User: The target is a peptidase M20 dimerisation domain-containing protein from Homalodisca liturata.

Target sequence: MASILSHAPRNPEVPIVAVENFLVELSPDKWYDVGAIVLSDIVRGLTLESFTQMTPVPSAIVAMAQEETPADYLTSAQGFKIPIGSLMASNLHVHPSEWHQAMTGVSRREMILLAARSLVNIYKNSLL

Starting antibody Fv, each chain numbered sequentially: VH: QVQLVQSGAEVKKPGSSVKVSCKASGGTLANSVISWVRQAPGQGLEWMGGISLLFDYANYAQKFQGRVTITADESSAYMELSSLRSEDTAVYYCATLYIRIDYTYFEYWGQGTLVTVSS VL: DIQMTQSPSTLSASVGDRVTITCRASQNVYIRLAWYQQKPGKAPNLLIYKASTLHTGVPSRFSGSGSGTEFTLTISSLQPDDLATYYCQQSLGRWTFGQGTKVEVK

Modelled complex:
């Protein structure tokens, strides 16, 4: 009986990775979009993260997004998960998947790949 | 409410350029996105490009890339089309965009400017 | 670019008829679709945005439906004032219009 009781499904050898973008205000009225890449290693009980380069977001866009925020915004998301990407894309005349490229010359995919490469090395170092 | 008043009709020779103006009244273009849309006689609407004053950034439809330049300030927008051909005979409209997270549409339109290209 | 295809190109109908115009997108545009009405010599006027939301002041006989790649504009009972050309427009990527549908009296 006791020898079986701790057996949850076990195959967590592969770390879980998630990506989420959010806004940060680094100084008054200086807003940036940042991607966070989070690695969870269940076996080792580790949670590690890396971040993409920042993309500037005009404060006027942040204000527009906040004005459109539903009343339930504060219960389900911390202020800066508002999907500003569509507002950026519409102002830049591009598809929502392309606004990072339009602003910086670097795609969101490239930004995420670089941050993920960093996270792999952070993970390796945490094992030493 | 913003009203958009465009410059008058023009007749141009092939190979020349035209610059159409669009002046805002009853408001400012400062945080606006302004587009230019043309319509050849008996044809449909064709988006040419637009400019965001917030970003000081213009983007163009691929068909017009290299021939069109769109500029603006807080009161006026301008569209310049170069290397004119007879196929460029059309009514040219300026329009502002109404932009929200989930939708965008052309809100205010100018009266249109007829540009005729004939030899 | 996202291509928008309208059908029919021309539609003949009598006053009082139910009129249906369709618009197809070459890729998913979700609900980012607007409908415009244009009368000869005039700039277009917005009828419907967000695929199905009626713009302020537009008669209730107009309605829109659809999402993704297929959209429909319906006039429940055609009036003389509705004789015009109608355009759909996607606002997901670089803005593109359908080819237009001219509604004529039969």
């Amino acid at each position: 009986m006791a020898s079986i009781l701790s057996h949850a499904p076990r195959n967590p050898e592969v770390p879980i990775v998630a990506v989420e973008n959010f806004l940060v205000e680094l100084s008054p009225d200086k807003w940036y979009d940042v991607g966070a890449i989070v690695l969870s290693d269940i076996v080792r009980g580790l949670t590690l993260e890396s971040f993409t380069q920042m993309t500037p977001v005009p404060s006027a866009i942040v204000a527009m997004a906040q004005e459109e925020t539903p009343a339930d915004y504060l219960t389900s998301a911390q202020g800066f998960k508002i999907p500003i990407g569509s507002l950026m894309a519409s102002n830049l005349h591009v598809h929502p998947s392309e606004w990072h490229q339009a602003m910086t010359g670097v795609s969101r995919r490239e930004m995420i790949l670089l941050a993920a490469r960093s996270l792999v090395n952070i993970y390796k170092n945490s094992l030493l | 409410q913003v009203q958009l008043v465009q410059s008058g009709a023009e007749v141009k020779k092939p190979g020349s350029s035209v610059k159409v103006s669009c002046k805002a009244s009853g408001g400012t273009l400062a945080n606006s996105v302004i587009s230019w849309v043309r319509q050849a006689p008996g044809q449909g609407l064709e988006w040419m490009g637009g400019i965001s004053l917030l970003f000081d950034y213009a983007n163009y439809a691929q068909k017009f890339q290299g021939r069109v330049t769109i500029t603006a300030d807080e009161s006026s927008a301008y569209m310049e089309l170069s290397s004119l051909r007879s196929e460029d005979t059309a009514v040219y409209y300026c329009a502002t965009l109404y932009i929200r997270i989930d939708y965008t549409y052309f809100e205010y339109w100018g009266q249109g400017t007829l540009v005729t290209v004939s030899s | 670019d996202i291509q928008m295809t309208q059908s029919p190109s021309t539609l003949s109908a009598s006053v009082g008829d139910r009129v249906t115009i369709t618009c197809r997108a070459s890729q998913n545009v979700y609900i980012r679709l607007a409908w415009y009405q244009q009368k000869p010599g005039k700039a277009p006027n917005l009828l419907i945005y967000k695929a199905s939301t009626l713009h302020t002041g537009v008669p209730s006989r107009f309605s829109g439906s659809g999402s993704g790649t297929e959209f429909t504009l319906t006039i429940s009972s055609l009036q003389p004032d509705d004789l015009a050309t109608y355009y759909c427009q996607q606002s997901l990527g670089r803005w593109t219009f359908g080819q237009g549908t001219k509604v004529e009296v039969k």

Reply: The structures and effects described here come from a structural model, so they are plausible predictions that no measurement has verified.

User: What does the first step, H:I101S + L:L92M, do?

Reply: H: and L: mark the antibody's heavy and light chains; unprefixed residues are the target's. H:I101 in CDR-H3 packs against E68, P83 and L87, and its backbone hydrogen-bonds to E68 and S86. L:L92 in CDR-L3 rests on H95 and P96.

Predicted affinity is essentially unchanged. The serine only grazes I82 and the methionine keeps just H95, but new hydrogen bonds, H:S52 to N91 and H:D102 to S86, may compensate. Only improvements carry forward, so the start remains the running best.

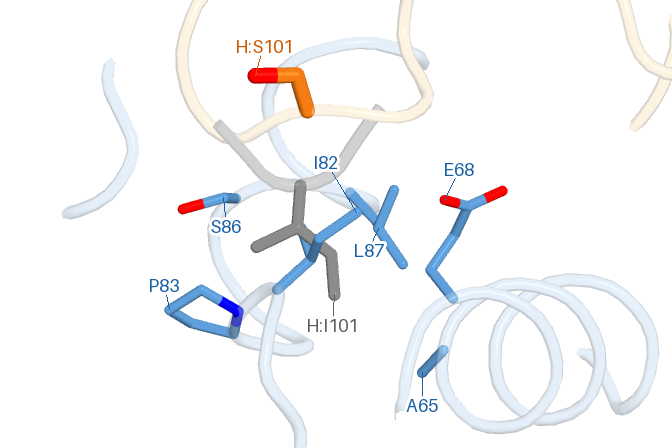
H:I101S near E68, P83, S86 and L87, with the old side chain gray, the new one orange and target residues blue. Throughout, dashed lines are the polar contacts of just the one model drawn; the text goes by what most predictions agree on, which may be fewer bonds.

User: What about H:S52Y + L:L92H?

Reply: H:S52 in CDR-H2 just brushes N91 and H93, while L:L92 contacts H95 and P96. The pair is predicted to bind far worse, and the model finds no reliable pose. Tyrosine may be too bulky for the serine's space, though the two effects cannot be separated.

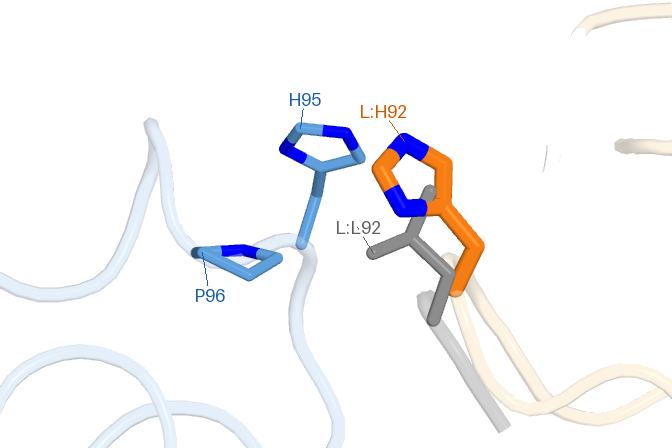
L:L92H beside H95 and P96, overlaid on the earlier design's pose.

User: And H:D102G?

Reply: This CDR-H3 aspartate has no lasting target contact. Replacing it is expected to hurt, and the binding pose becomes uncertain. Contacts don't explain this, but glycine may loosen the loop that positions H:I101.

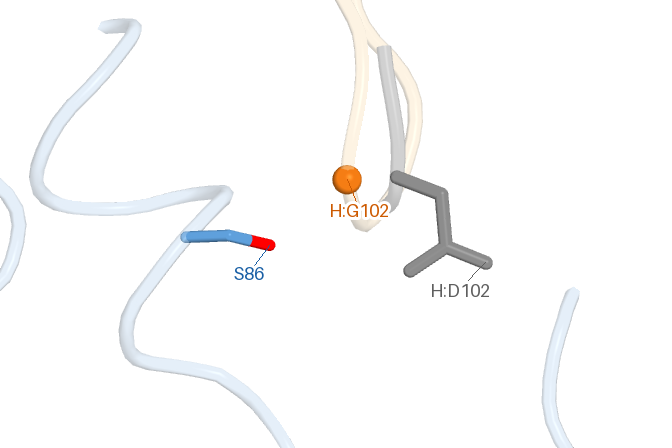
H:D102G near S86.

User: How does H:F55Y + H:I101A fare?

Reply: H:F55 in CDR-H2 sits in a largely hydrophobic pocket of P58, I61, M88, N91, L92 and M103. H:I101 lies against E68, P83 and L87. Predicted affinity decreases sharply, with no dependable pose. Burying a hydroxyl in the pocket could be costly, as could trimming the isoleucine.

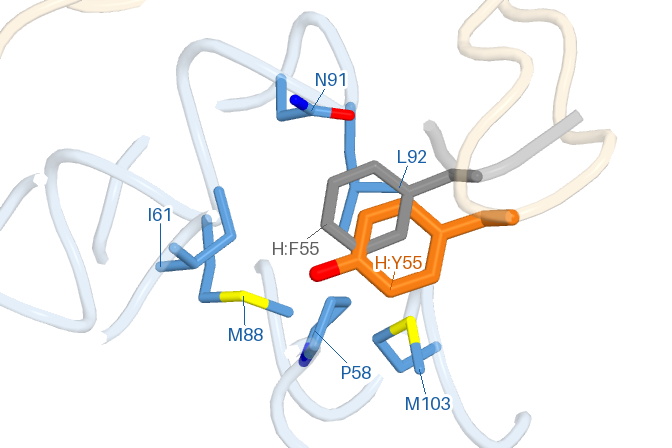
H:F55Y among P58, I61, M88, N91, L92 and M103.

User: What happens with H:G50Y + H:S52L?

Reply: Both small CDR-H2 residues lightly touch H93, and H:S52 also skims N91. These mutations are predicted to diminish binding greatly, leaving no convincing pose. The target probably passes too close here to admit two larger side chains.

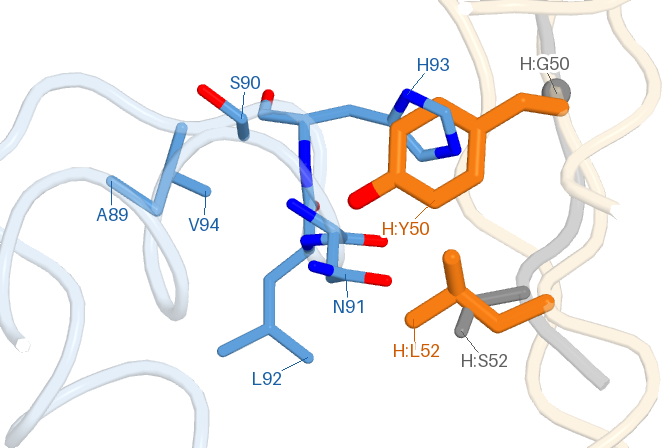
H:G50Y + H:S52L beside the target stretch A89 to V94, overlaid on the earlier design's pose.

User: What does H:F55L do?

Reply: It replaces the ring that contacts P58, I61, M88, N91, L92 and M103, and is predicted to boost binding. Leucine keeps all those contacts. H:Y57 also reaches A102, and L:W95 trades packing on S90 for a hydrogen bond to H93. The smaller, branched side chain probably fills the pocket while letting its neighbours settle. This becomes the running best.

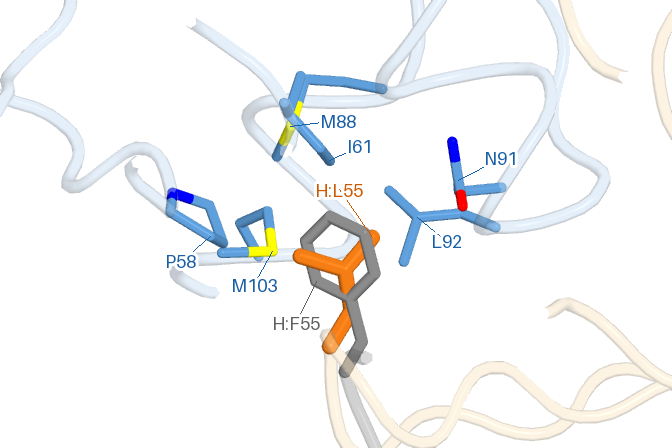
H:F55L among P58, I61, M88, N91, L92 and M103.

User: How does H:L55V + L:L92H compare with that?

Reply: H:L55 fills the hydrophobic pocket, and L:L92 leans on H95 and P96. Predicted affinity is lower. The histidine preserves both contacts, but valine loses I61, M88 and M103, and neighbouring H:L54 lets go of P58 and A60. Valine seems too short, although it is not tested alone.

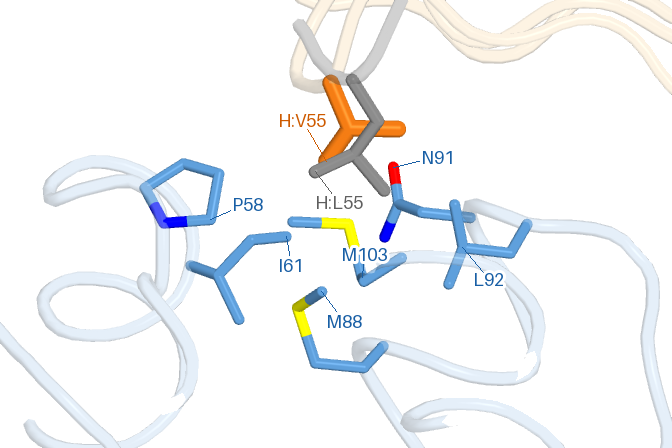
H:L55V with P58, I61, M88, N91, L92 and M103.

User: And H:T104M?

Reply: H:T104 in CDR-H3 hydrogen-bonds to S90. The variant is predicted to bind much worse. Methionine has no hydroxyl for that bond and hardly meets S90. H:L55 also loses I61 and M103, suggesting that the longer side chain shifts the whole fit.

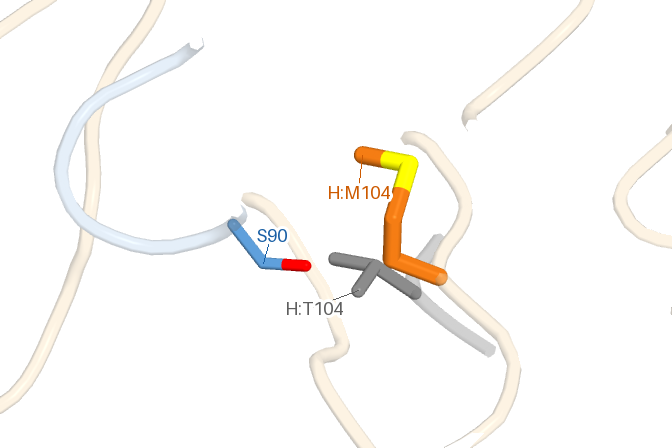
H:T104M beside S90.

User: What about H:S52T + H:T104S?

Reply: H:S52 only grazes N91, and H:T104 makes the hydrogen bond to S90. Predicted affinity decreases. H:T52 gains hydrogen bonds to H93 and the N91 backbone, but H:S104 loses the S90 bond despite its hydroxyl, and H:L55 slips from I61 and M88. Threonine's methyl may help orient H:T104, and the new polar contacts apparently cannot repay the losses.

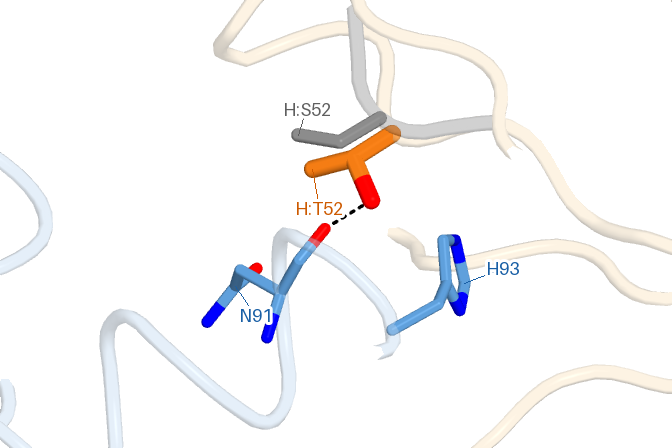
H:S52T beside N91 and H93.

User: What is the effect of L:S91T?

Reply: L:S91 in CDR-L3 makes no consistent contact with the target. The mutation is expected to hurt. Threonine makes none either, yet H:L54 loses P58 and H:L55 loses I61 and M103. The added methyl may act indirectly, by disturbing how the loops pack together.

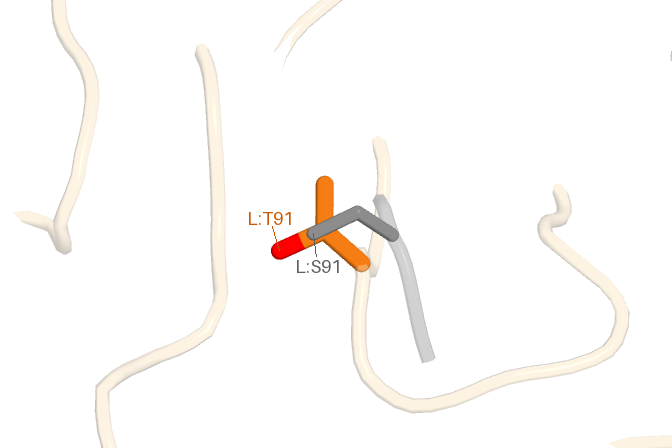
L:S91T, with no target residue close enough to show.

User: And L:R94H?

Reply: L:R94 in CDR-L3 forms a backbone-to-backbone hydrogen bond with H93. This change is predicted to diminish binding. Histidine still bonds to the H93 backbone, but L:W95 loses its bond to H93 and H:L55 loses M103. Arginine may help hold the loop in shape.

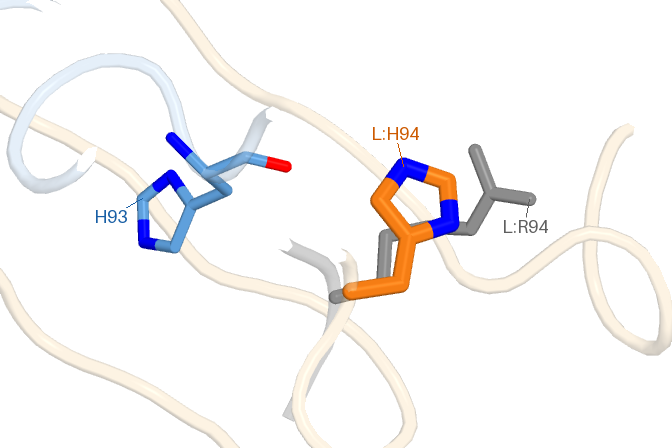
L:R94H beside H93.

User: How does H:L55M + H:N59I do?

Reply: H:L55 occupies the pocket, while H:N59 in CDR-H2 packs on H93 and hydrogen-bonds to the backbone of L92 and H93. Predicted affinity is far lower, and no pose is trustworthy. Isoleucine's side chain cannot make those bonds, a plausible cause, though methionine may contribute.

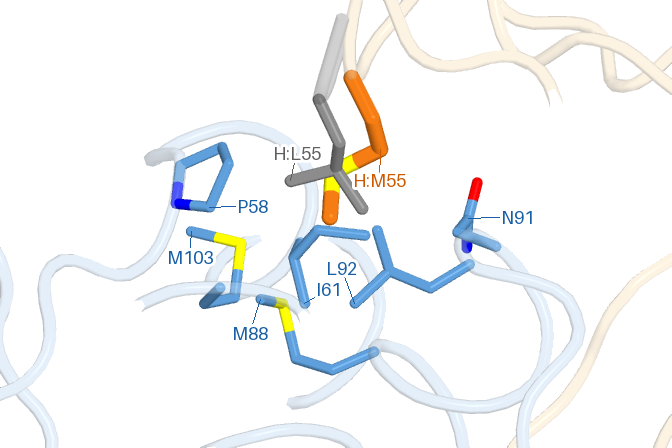
H:L55M among P58, I61, M88, N91, L92 and M103.

User: What does L:G93R do?

Reply: This CDR-L3 glycine lies in glancing contact with H93, V94 and H95. The variant is predicted to bind far worse, and the model cannot place it with confidence. A long, charged side chain may fit poorly here, or the turn may rely on glycine's backbone freedom.

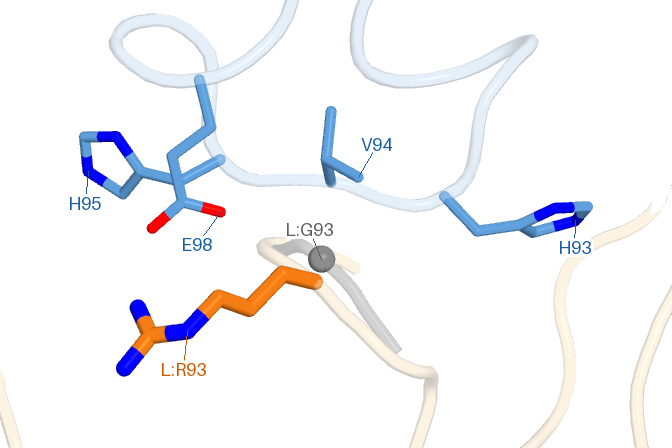
L:G93R near H93, V94, H95 and E98.

User: And H:R100G?

Reply: H:R100 in CDR-H3 lies against E68, an opposite charge. Predicted affinity decreases. Glycine scarcely reaches E68 or L87, and H:I101 loses both its backbone bond to E68 and its packing on L87. L:R32 gains a hydrogen bond to S86, apparently too little to compensate. The arginine probably steadies the loop against the target.

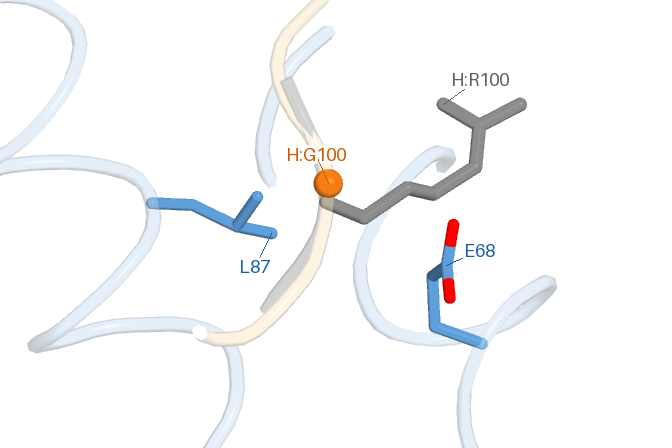
H:R100G near E68 and L87.

User: What about H:L97E + L:I31T?

Reply: H:L97 at the base of CDR-H3 barely reaches H93, and L:I31 in CDR-L1 has no stable target contact. Together the mutations are predicted to boost binding.

H:E97 packs against H93 and hydrogen-bonds to it, while L:T31 stays out of contact. L:W95 gives up its bond to H93, and H:N59 loses its H93 packing and its bond to L92. A carboxylate is a good partner for histidine, making glutamate the likelier contributor, but neither mutation is tested alone. Both join H:F55L in the running best.

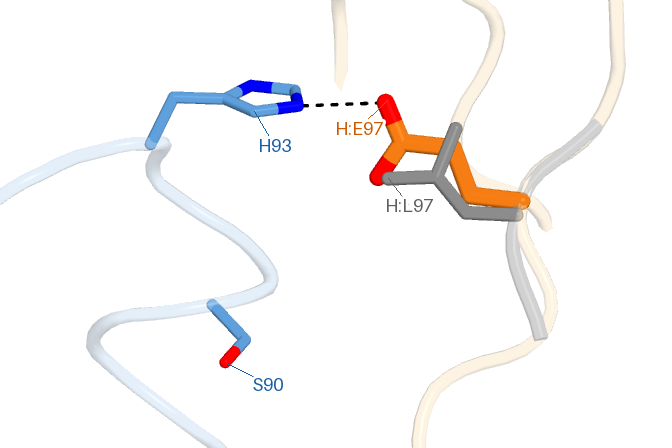
H:L97E beside S90 and H93.

User: How does H:L55Y + L:G93Y compare?

Reply: H:L55 contacts the whole pocket, and L:G93 skims H93, V94 and H95. The pair is expected to hurt. L:Y93 packs on V94 and H95, and H:N59 recovers its lost contacts, but H:Y55 misses I61 and N91 while H:L54 loses P58. A bulky, polar-tipped ring probably suits the pocket less than leucine does, though either tyrosine could be responsible.

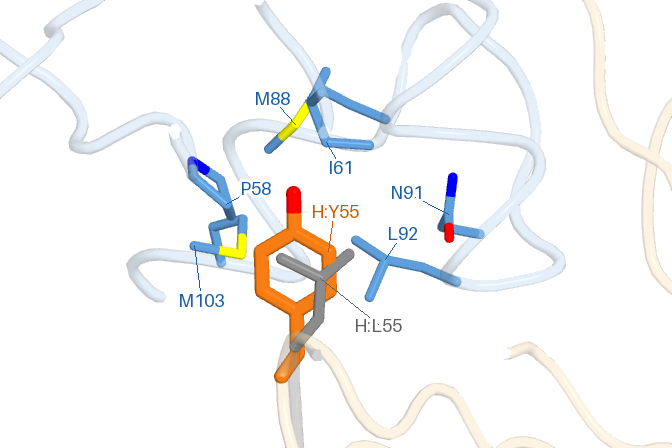
H:L55Y with P58, I61, M88, N91, L92 and M103.

User: Which design is best overall, and what does this target want?

Reply: The best carries H:F55L + H:L97E + L:I31T. It is predicted to bind far better than the start, with moderate confidence in the modelled interface.

Final sequence: VH: QVQLVQSGAEVKKPGSSVKVSCKASGGTLANSVISWVRQAPGQGLEWMGGISLLLDYANYAQKFQGRVTITADESSAYMELSSLRSEDTAVYYCATEYIRIDYTYFEYWGQGTLVTVSS VL: DIQMTQSPSTLSASVGDRVTITCRASQNVYTRLAWYQQKPGKAPNLLIYKASTLHTGVPSRFSGSGSGTEFTLTISSLQPDDLATYYCQQSLGRWTFGQGTKVEVK

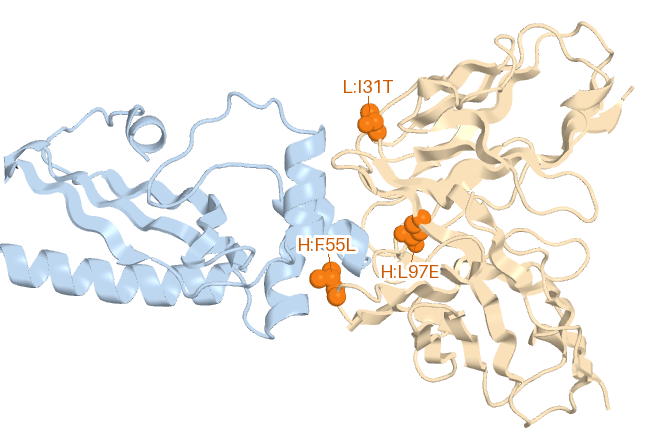
The final complex, with the target pale blue, the binder pale orange and side chains that differ from the start as orange spheres.

The predictions favor a medium-sized hydrophobic side chain at H:55, with leucine the best of those tried, in the pocket lined by P58, I61, M88, L92 and M103. H:L54 and H:Y57 pack alongside. Around H93 they favor polar partners, H:E97 for the histidine and H:N59 for its backbone, flanked by H:W47 and L:W95.

In CDR-H3, H:R100 and H:I101 cover E68 and its surroundings, though the isoleucine appears replaceable. Threonine is preferred at H:104, even though L:R32 supplies the hydrogen bond to S90 in the final model. It also seems best to retain H:D102, L:S91 and L:R94, which may support their loops.

The predictions argue against bulk at H:50, H:52 and L:93, glycine at H:100 or H:102, and new contacts that come at the expense of packing in the hydrophobic pocket.